The target is the single-stranded DNA-binding protein from candidate division WOR-3 bacterium.

Target sequence: MAELRFPNINLIILSGRLVEDGVVRYTPQGTAVCTVRFASDRNFKNAQGQWVKEPLFINLVLFREIAERSAGRLKKGTPLIVEGTLRSRTYESREGQRRTVYEIVVRRLHLLEKAEEETIYVPEEEEIVEEPALPGDVPGEEPNEEEEDLPF

Starting binder, a 90-residue minibinder and the first reference: GKKLSFQEFNAINHALNQGLLGIMEEAEEKGYTDEEAIEAMIDFLEGFKEYVKNLEPKDKNAATFKMVLESNIDELLEELKEQLEEIRSQ

Predicted starting complex, target first:
Amino acid sequence: MAELRFPNINLIILSGRLVEDGVVRYTPQGTAVCTVRFASDRNFKNAQGQWVKEPLFINLVLFREIAERSAGRLKKGTPLIVEGTLRSRTYESREGQRRTVYEIVVRRLHLLEKAEEETIYVPEEEEIVEEPALPGDVPGEEPNEEEEDLPF
Amino acid sequence: GKKLSFQEFNAINHALNQGLLGIMEEAEEKGYTDEEAIEAMIDFLEGFKEYVKNLEPKDKNAATFKMVLESNIDELLEELKEQLEEIRSQ
């Protein structure tokens, strides 16, 4: 009797912008990989009917052709829509601690044009003076270790 | 009709995700079978697809988001229908 994972769906769409330039690296097997930090603002109506802004930071991971095709266009500040799947990976920090990070494996990437003069719906200001006690765990806290923890 | 901005389509995307999550929570709470929960998700997605289809985008970026939403809903429906067929063939 098979054990169903039910329902088994994992498909994520987020909009936002890159907060750093994307850099392509290659695995020992020659697979192109690009990991880049992405900032998304979630806008929603609260119980009072007011728009609220909630920021999200997460790494995008691009593989193979999408990594190579996109590399020159993935600049800090680039607005985009990402379609992908959520995954986790575990690695050991320099201090020997096990860490889990969550990433989006990109299936499709849509680079957007900046709107010039648009009537932009601006959510009611929510004071966002939170330092990076973000999900706070700095999932990309492994600076300088771009090829060491390739998730494939 | 009012034309929707990119940001409004972004909010609609979050509402889609909240709706799917709510069905998962209800399925667990009420003890849905796998088939019942998949059917509930398909029903929700088909209704959401009709809702999105009727929305007019304000500009090119909003139109891109609408297109991405519609494609995503179609993919989710395809996956869920395959899962439903798999369950029914056991």

The structures and binding effects described here are all computed, and however plausible they look, none has been measured.

### Mutant 1: L80→N

Binder residue L80 lies on helix 3. What happens if this nonpolar leucine becomes asparagine, a polar residue of roughly similar size?

The mutant is computed to be strongly unfavorable, scoring far below the reference, which stays as it is. In the reference, L80 rests against the target's I9. With N80, the model no longer settles on a definite placement of the binder, so there are no new contacts to compare. A likely reason is polarity: an amide is a poor partner for a purely hydrocarbon side chain such as I9.

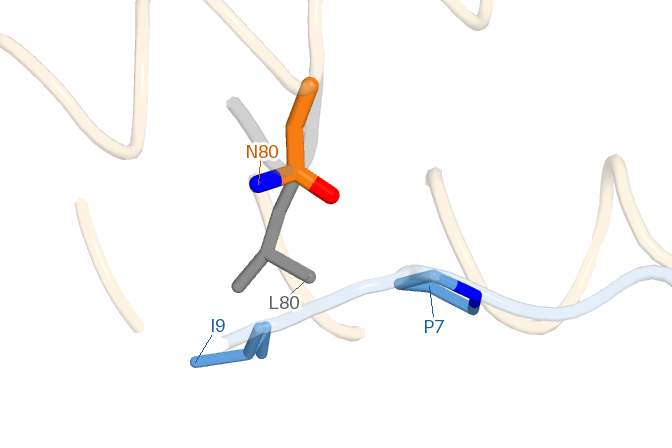
Close-up of the L80→N edit with the target's P7 and I9; the old side chain is gray, the new one orange and the target's residues blue. Throughout, dashed lines are the polar contacts of just the one model drawn; the description keeps to bonds found in a majority of the models.

### Mutant 2: T33→A/L69→F

Two edits arrive together. T33, in the loop before helix 2, is cut back to alanine, and L69, on helix 3, is exchanged for the larger, aromatic phenylalanine. Does the binder tolerate the pair?

It is not predicted to: the mutant scores far below the reference, which is kept. Neither old residue does much at the interface. T33 has no lasting contact with the target, and L69 only grazes the target's I13. Even so, the modelled complex loses its well-defined arrangement. The added bulk of F69 may be hard to fit, but the edits were made together, so neither can be singled out, and the old contacts alone don't account for so large a drop.

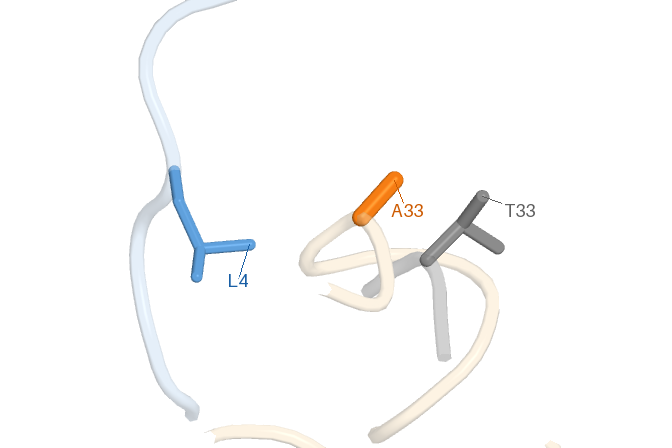
Close-up of the T33→A edit with the target's L4.

### Mutant 3: S71→R/N72→V

These neighbors both sit on helix 3 of the binder. S71 becomes arginine, long and positively charged, while N72 becomes valine, compact and nonpolar. How does the pair fare?

This mutant is computed to be favorable. It scores above the reference and replaces it, so both edits are carried forward. S71 had no steady contact with the target. R71 forms a salt bridge with the target's E83 and a hydrogen bond to H110, and it lies along R108 despite the matching charge. N72 already touched L11 and I13; V72 keeps both and adds E83. Elsewhere, the binder's T64 gains H110 and its E75 lets go of L11. Opposite charges meeting at E83 plausibly help, though the pair was never split, so the credit stays shared.

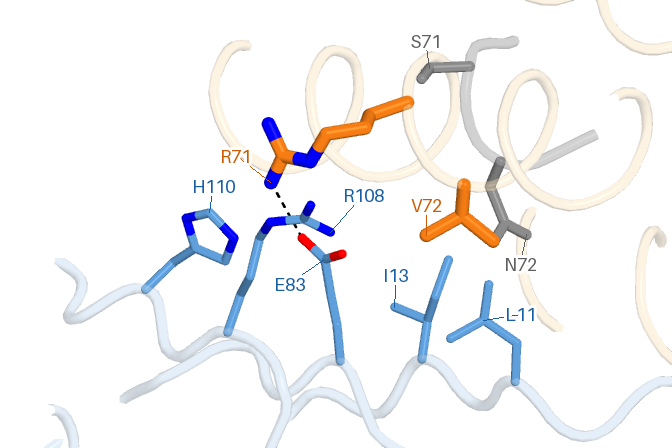
Close-up of the S71→R and N72→V edits with the target's L11, I13, E83, R108 and H110.

### Mutant 4: D34→E

D34 is an acidic residue on helix 2. Glutamate has the same charge on a slightly longer side chain. Is the extra length harmless?

The model says no: the mutant scores below the reference, which remains in place. D34 lies against the target's R5 and F6, whereas E34 keeps only R5. The binder also shifts. M41 picks up I9, but M24 loses P7, I38 loses F6 and L76 loses I9. Since charge is unchanged, length is the likely culprit, with the longer acid perhaps disturbing a closely fitted region.

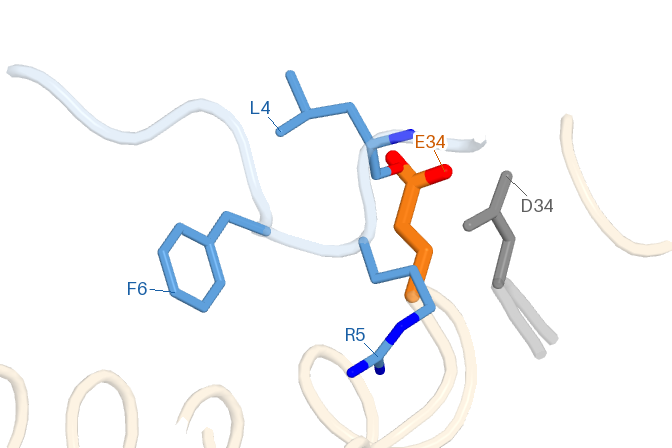
Close-up of the D34→E edit with the target's L4, R5 and F6.

### Mutant 5: E28→W/M41→F

Here E28, on helix 1, becomes tryptophan, and M41, on helix 2, becomes phenylalanine. Both edits put an aromatic ring where there was none. Does more aromatic surface mean a better score?

Not in this case; the mutant is computed to be unfavorable, and the reference stands. The edited positions themselves gain contacts. E28 touched nothing steadily, while W28 reaches the target's L4; F41 holds on to P7, as M41 did, and adds I9. The cost appears elsewhere as the binder moves. A37 trades P7 for F6, and Q83 loses both its contact with F6 and its side chain's hydrogen bond to the backbone of N8. Two bulky rings may force that shift, but which of them matters more is unknown.

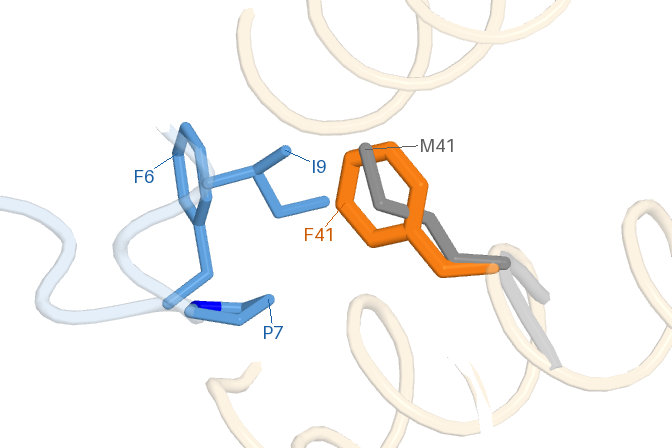
Close-up of the M41→F edit with the target's F6, P7 and I9, the old binder laid onto the new pose.

### Mutant 6: L80→V

Position 80 on helix 3 comes up again, this time with valine, which is still nonpolar but smaller than leucine. Does the smaller side chain suffice?

The mutant scores level with the reference, so L80 is retained. L80 now packs against the target's P7 and I9, and V80 only brushes them. As the binder shifts, M41 gains I9 and A37 gives up P7. Valine's nonpolar character probably explains why this edit avoids the collapse predicted for asparagine, even with weaker contact.

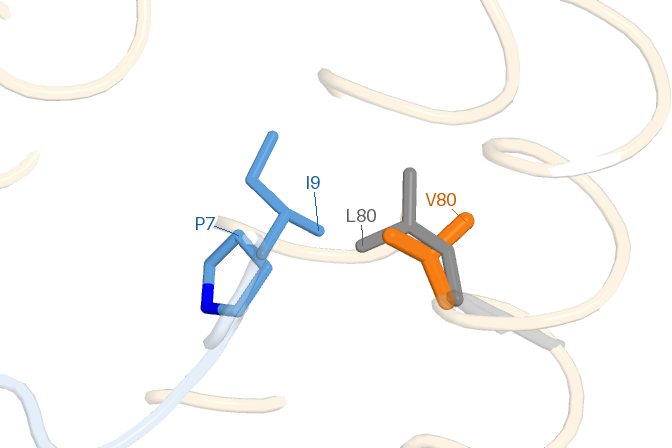
Close-up of the L80→V edit with the target's P7 and I9, the old binder laid onto the new pose.

### Mutant 7: I38→V

I38 is on helix 2. Valine is branched in the same way as isoleucine but is one carbon shorter. What does trimming that carbon do?

It is computed to be favorable: the mutant scores above the reference and takes its place, with V38 carried forward. Both the old and the new side chain pack on the target's F6 and P7. The only listed change is a loss, as A37 no longer touches P7 after a shift of the binder. The contacts therefore don't explain the gain, though a slightly smaller side chain may simply fit better here.

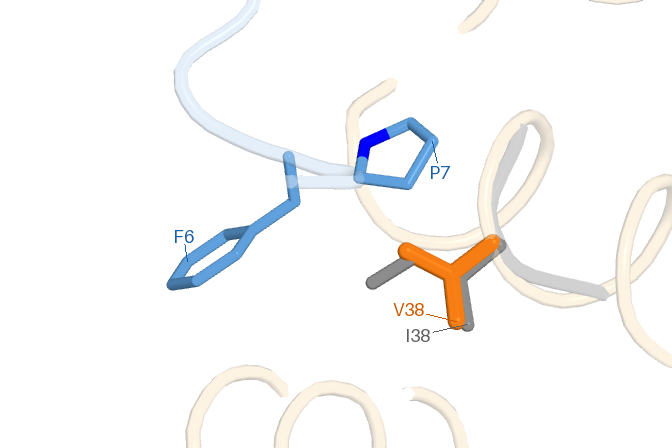
Close-up of the I38→V edit with the target's F6 and P7, the old binder laid onto the new pose.

### Mutant 8: F6→Y/L80→F

The binder's own F6, on helix 1, gains a hydroxyl by becoming tyrosine. At the same time L80, on helix 3, becomes phenylalanine. Do a polar group and a larger ring improve matters?

Together they score below the reference, which is unchanged. Y6 keeps its predecessor's contacts with the target's S15, I81 and L112 and even adds a hydrogen bond to S15. F80 touches P7 and I9, just as L80 did. The one recorded loss is F65's contact with I13. That is thin evidence for the result. The bulk of F80 might be to blame, but this mutant cannot separate it from Y6.

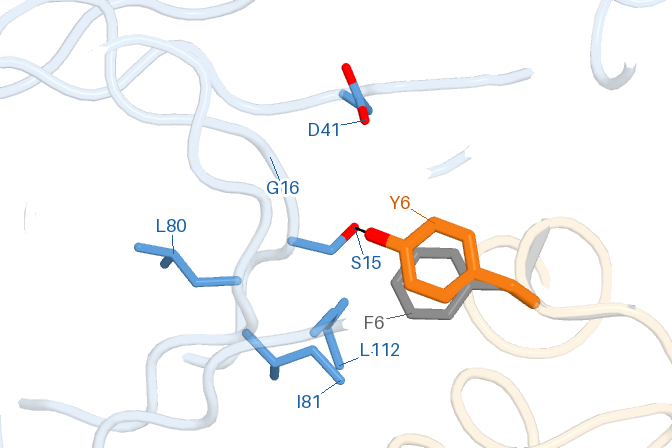
Close-up of the F6→Y edit with the target's S15, I81 and L112, the old binder laid onto the new pose.

### Mutant 9: Y32→G/T64→E

Y32, in the loop between helices 1 and 2, is stripped to glycine, and T64, on helix 3, becomes the longer, negatively charged glutamate. Can the interface absorb both?

The prediction is strongly unfavorable, far below the reference, and neither edit is kept. Y32 made only light contact with the target's L4, and G32 makes none. T64 packs on H110 and L112; E64 still packs on L112 and hydrogen-bonds to H110. The damage shows at a distance: M24 loses P7, while D34 and V38 both lose F6. Glycine makes a loop more flexible, which might loosen the nearby helices, but the edits came as a pair and the cause stays open.

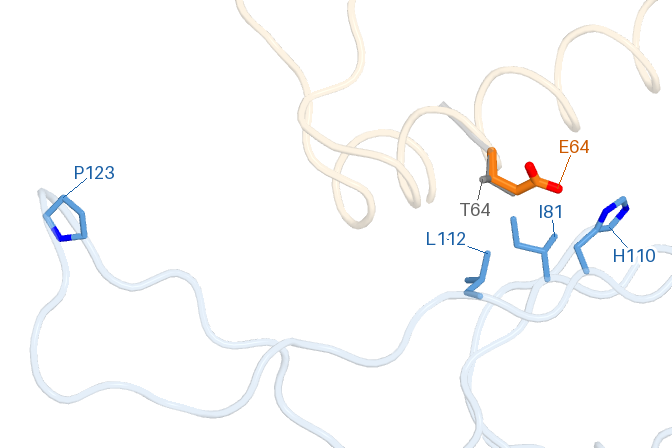
Close-up of the T64→E edit with the target's I81, H110 and L112.

### Mutant 10: N61→T

N61 sits on helix 3. Threonine is also polar, but shorter, and it has a hydroxyl in place of the amide. Is one polar group as good as another?

Apparently not, since the mutant scores below the reference, which is kept. N61 packs on the target's L112, and its side chain hydrogen-bonds to the backbone of E113. T61 has no steady contact at all. Nearby, T64 loses L112 and F65 loses I13. The simplest inference is that threonine is too short to replace what asparagine does here.

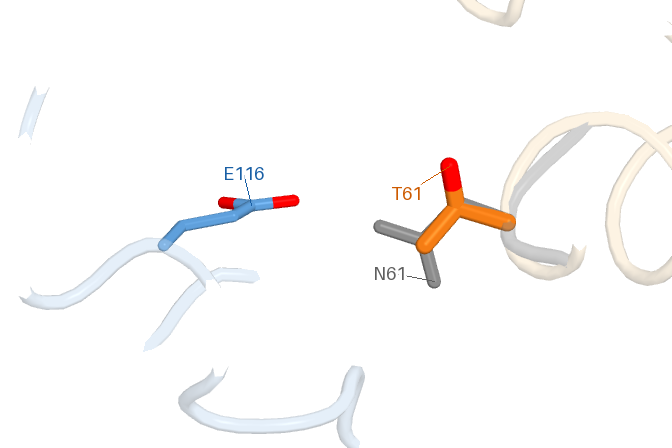
Close-up of the N61→T edit with the target's E116, the old binder laid onto the new pose.

### Mutant 11: L76→M

L76, on helix 3, becomes methionine, which is also nonpolar but unbranched and more flexible. Does the change of shape matter?

The mutant is computed to be favorable, scores above the reference and becomes the new one, so M76 is carried forward. M76 packs on the target's I9 and L11, exactly as L76 did. Around it the changes are mixed: L69 gains I13, but R71 loses its hydrogen bond to H110 and V72 loses L11. These contacts don't clearly account for the improvement. Methionine's flexibility may let it settle more easily against the two target side chains.

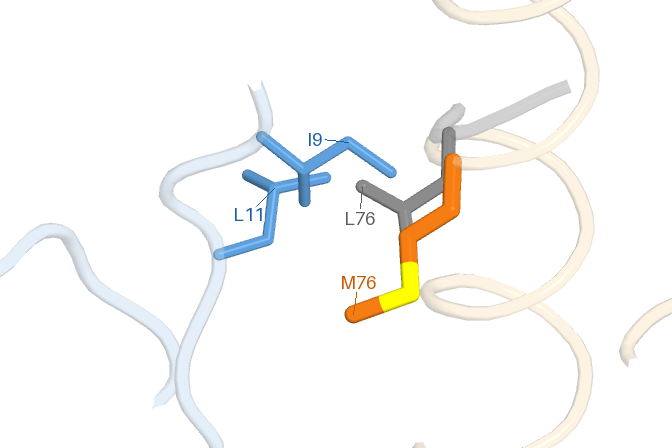
Close-up of the L76→M edit with the target's I9 and L11.

### Mutant 12: Y51→F

Y51 is on helix 2, and the edit removes only its hydroxyl. Does the binder miss it?

There is no real difference, as the mutant scores level with the reference, and Y51 stays. Neither Y51 nor F51 has a steady contact with the target, although the binder shifts a little. A small edit away from the interface would be expected to have little effect on binding.

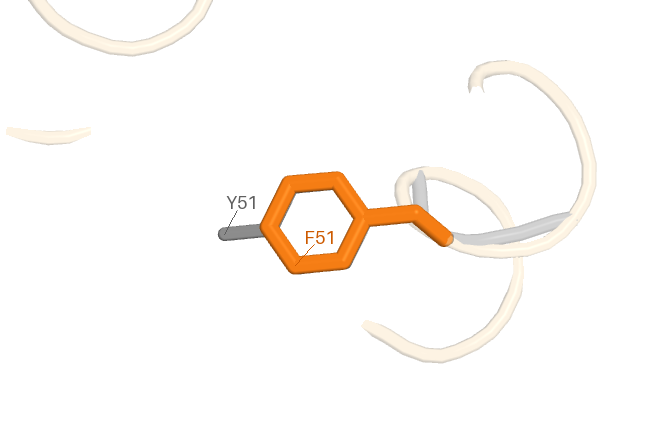
Close-up of the Y51→F edit, the old binder laid onto the new pose, with no target residue near enough to be drawn.

### Mutant 13: V38→T

Position 38 on helix 2 returns. Threonine is close to valine in size and shape but carries a hydroxyl. Does that polar group cost anything?

The two are computed to be on a par, and V38 remains in the reference. V38 packs on the target's F6 and P7, while T38 makes only faint contact with them. The hydroxyl suits these nonpolar neighbors less well, yet the close match in size may keep the predicted penalty negligible.

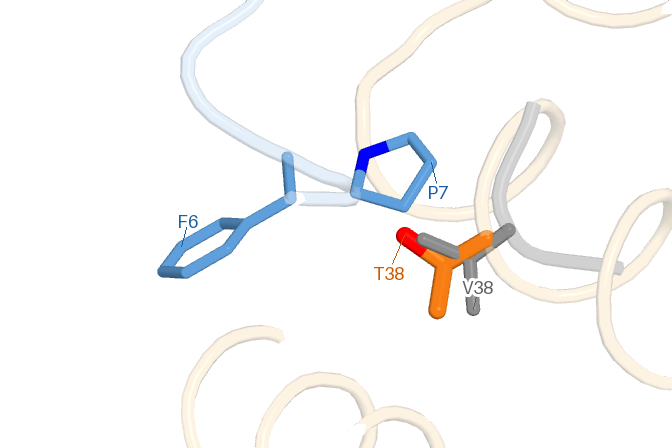
Close-up of the V38→T edit with the target's F6 and P7.

### Mutant 14: N10→E

N10, on helix 1, becomes glutamate, which is longer and negatively charged. What does the swap do to this polar corner?

It is computed to be favorable. The mutant scores above the reference and succeeds it, now with E10. N10 hydrogen-bonds to the target's S15 and to the backbone of D41. E10 gives up D41, keeps S15, on which it also packs, and adds a hydrogen bond to N43. Nearby, Q7 gains N43 and W51, and A11 forms a backbone-to-backbone hydrogen bond with N43. Glutamate's greater length probably helps it reach N43.

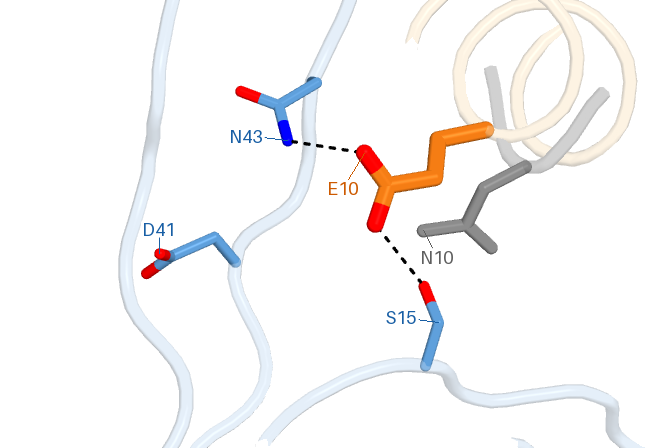
Close-up of the N10→E edit with the target's S15, D41 and N43.

### Mutant 15: L80→F

Phenylalanine is placed at position 80 on helix 3 again, this time by itself. How does the ring do without a companion edit?

It scores below the reference, and L80 stays. F80 packs on the target's P7 and I9, as leucine does, but three contacts vanish elsewhere: D34's hydrogen bond to the backbone of F6, T64's packing on I81 and L69's on I13. The ring's bulk is a plausible cause. This result makes F80 a likely contributor to the earlier drop alongside Y6, without clearing Y6.

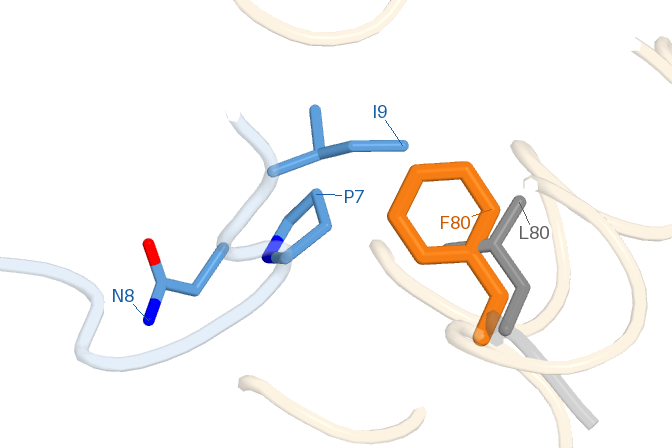
Close-up of the L80→F edit with the target's P7, N8 and I9.

### The best design

The overall best is the reference left by N10→E. It differs from the start by N10→E, I38→V, S71→R, N72→V and L76→M, and is computed to score far above it.

Final binder: GKKLSFQEFEAINHALNQGLLGIMEEAEEKGYTDEEAVEAMIDFLEGFKEYVKNLEPKDKNAATFKMVLERVIDEMLEELKEQLEEIRSQ

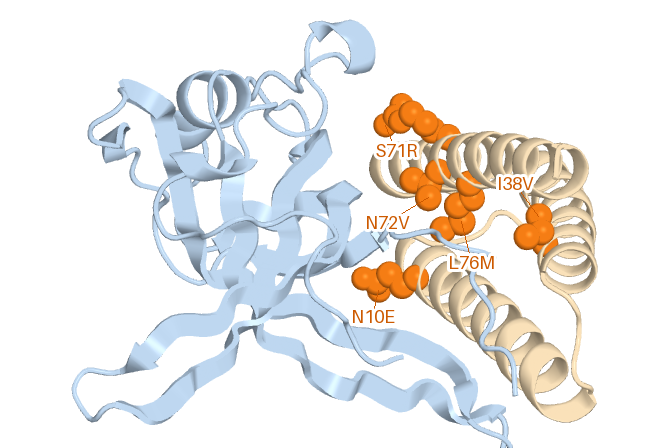
The whole final complex, target pale blue and binder pale orange, with the side chains that differ from the start shown as orange spheres.

### What this target wants from a binder

The predictions favor a nonpolar helix 3 face against the target's I9, L11 and P7. Position 80 wants a mid-sized nonpolar side chain: leucine and valine score alike, phenylalanine scores lower and asparagine fails badly. At position 76, methionine is preferred to leucine. On helix 2, position 38 faces the target's F6 and P7, where valine beats isoleucine and threonine merely matches valine.

Polar positions call for particular side chains. Glutamate at 10 is favored over asparagine, beside the target's S15 and N43. Asparagine at 61 should stay, as threonine loses its contacts with L112 and E113. Aspartate at 34, near R5 and F6, is better than the longer glutamate. Arginine at 71, facing E83, and valine at 72, against I13, look good as a pair, though their separate shares are unknown.

Some cautions must stay loose because the edits were paired: phenylalanine at 69 or 41, tryptophan at 28, glycine at 32, glutamate at 64 and tyrosine at 6 all appear in mutants that score lower, without proof that each is harmful. The broader lesson is that added contacts at an edited residue don't guarantee a better prediction. What the rest of the interface loses matters too.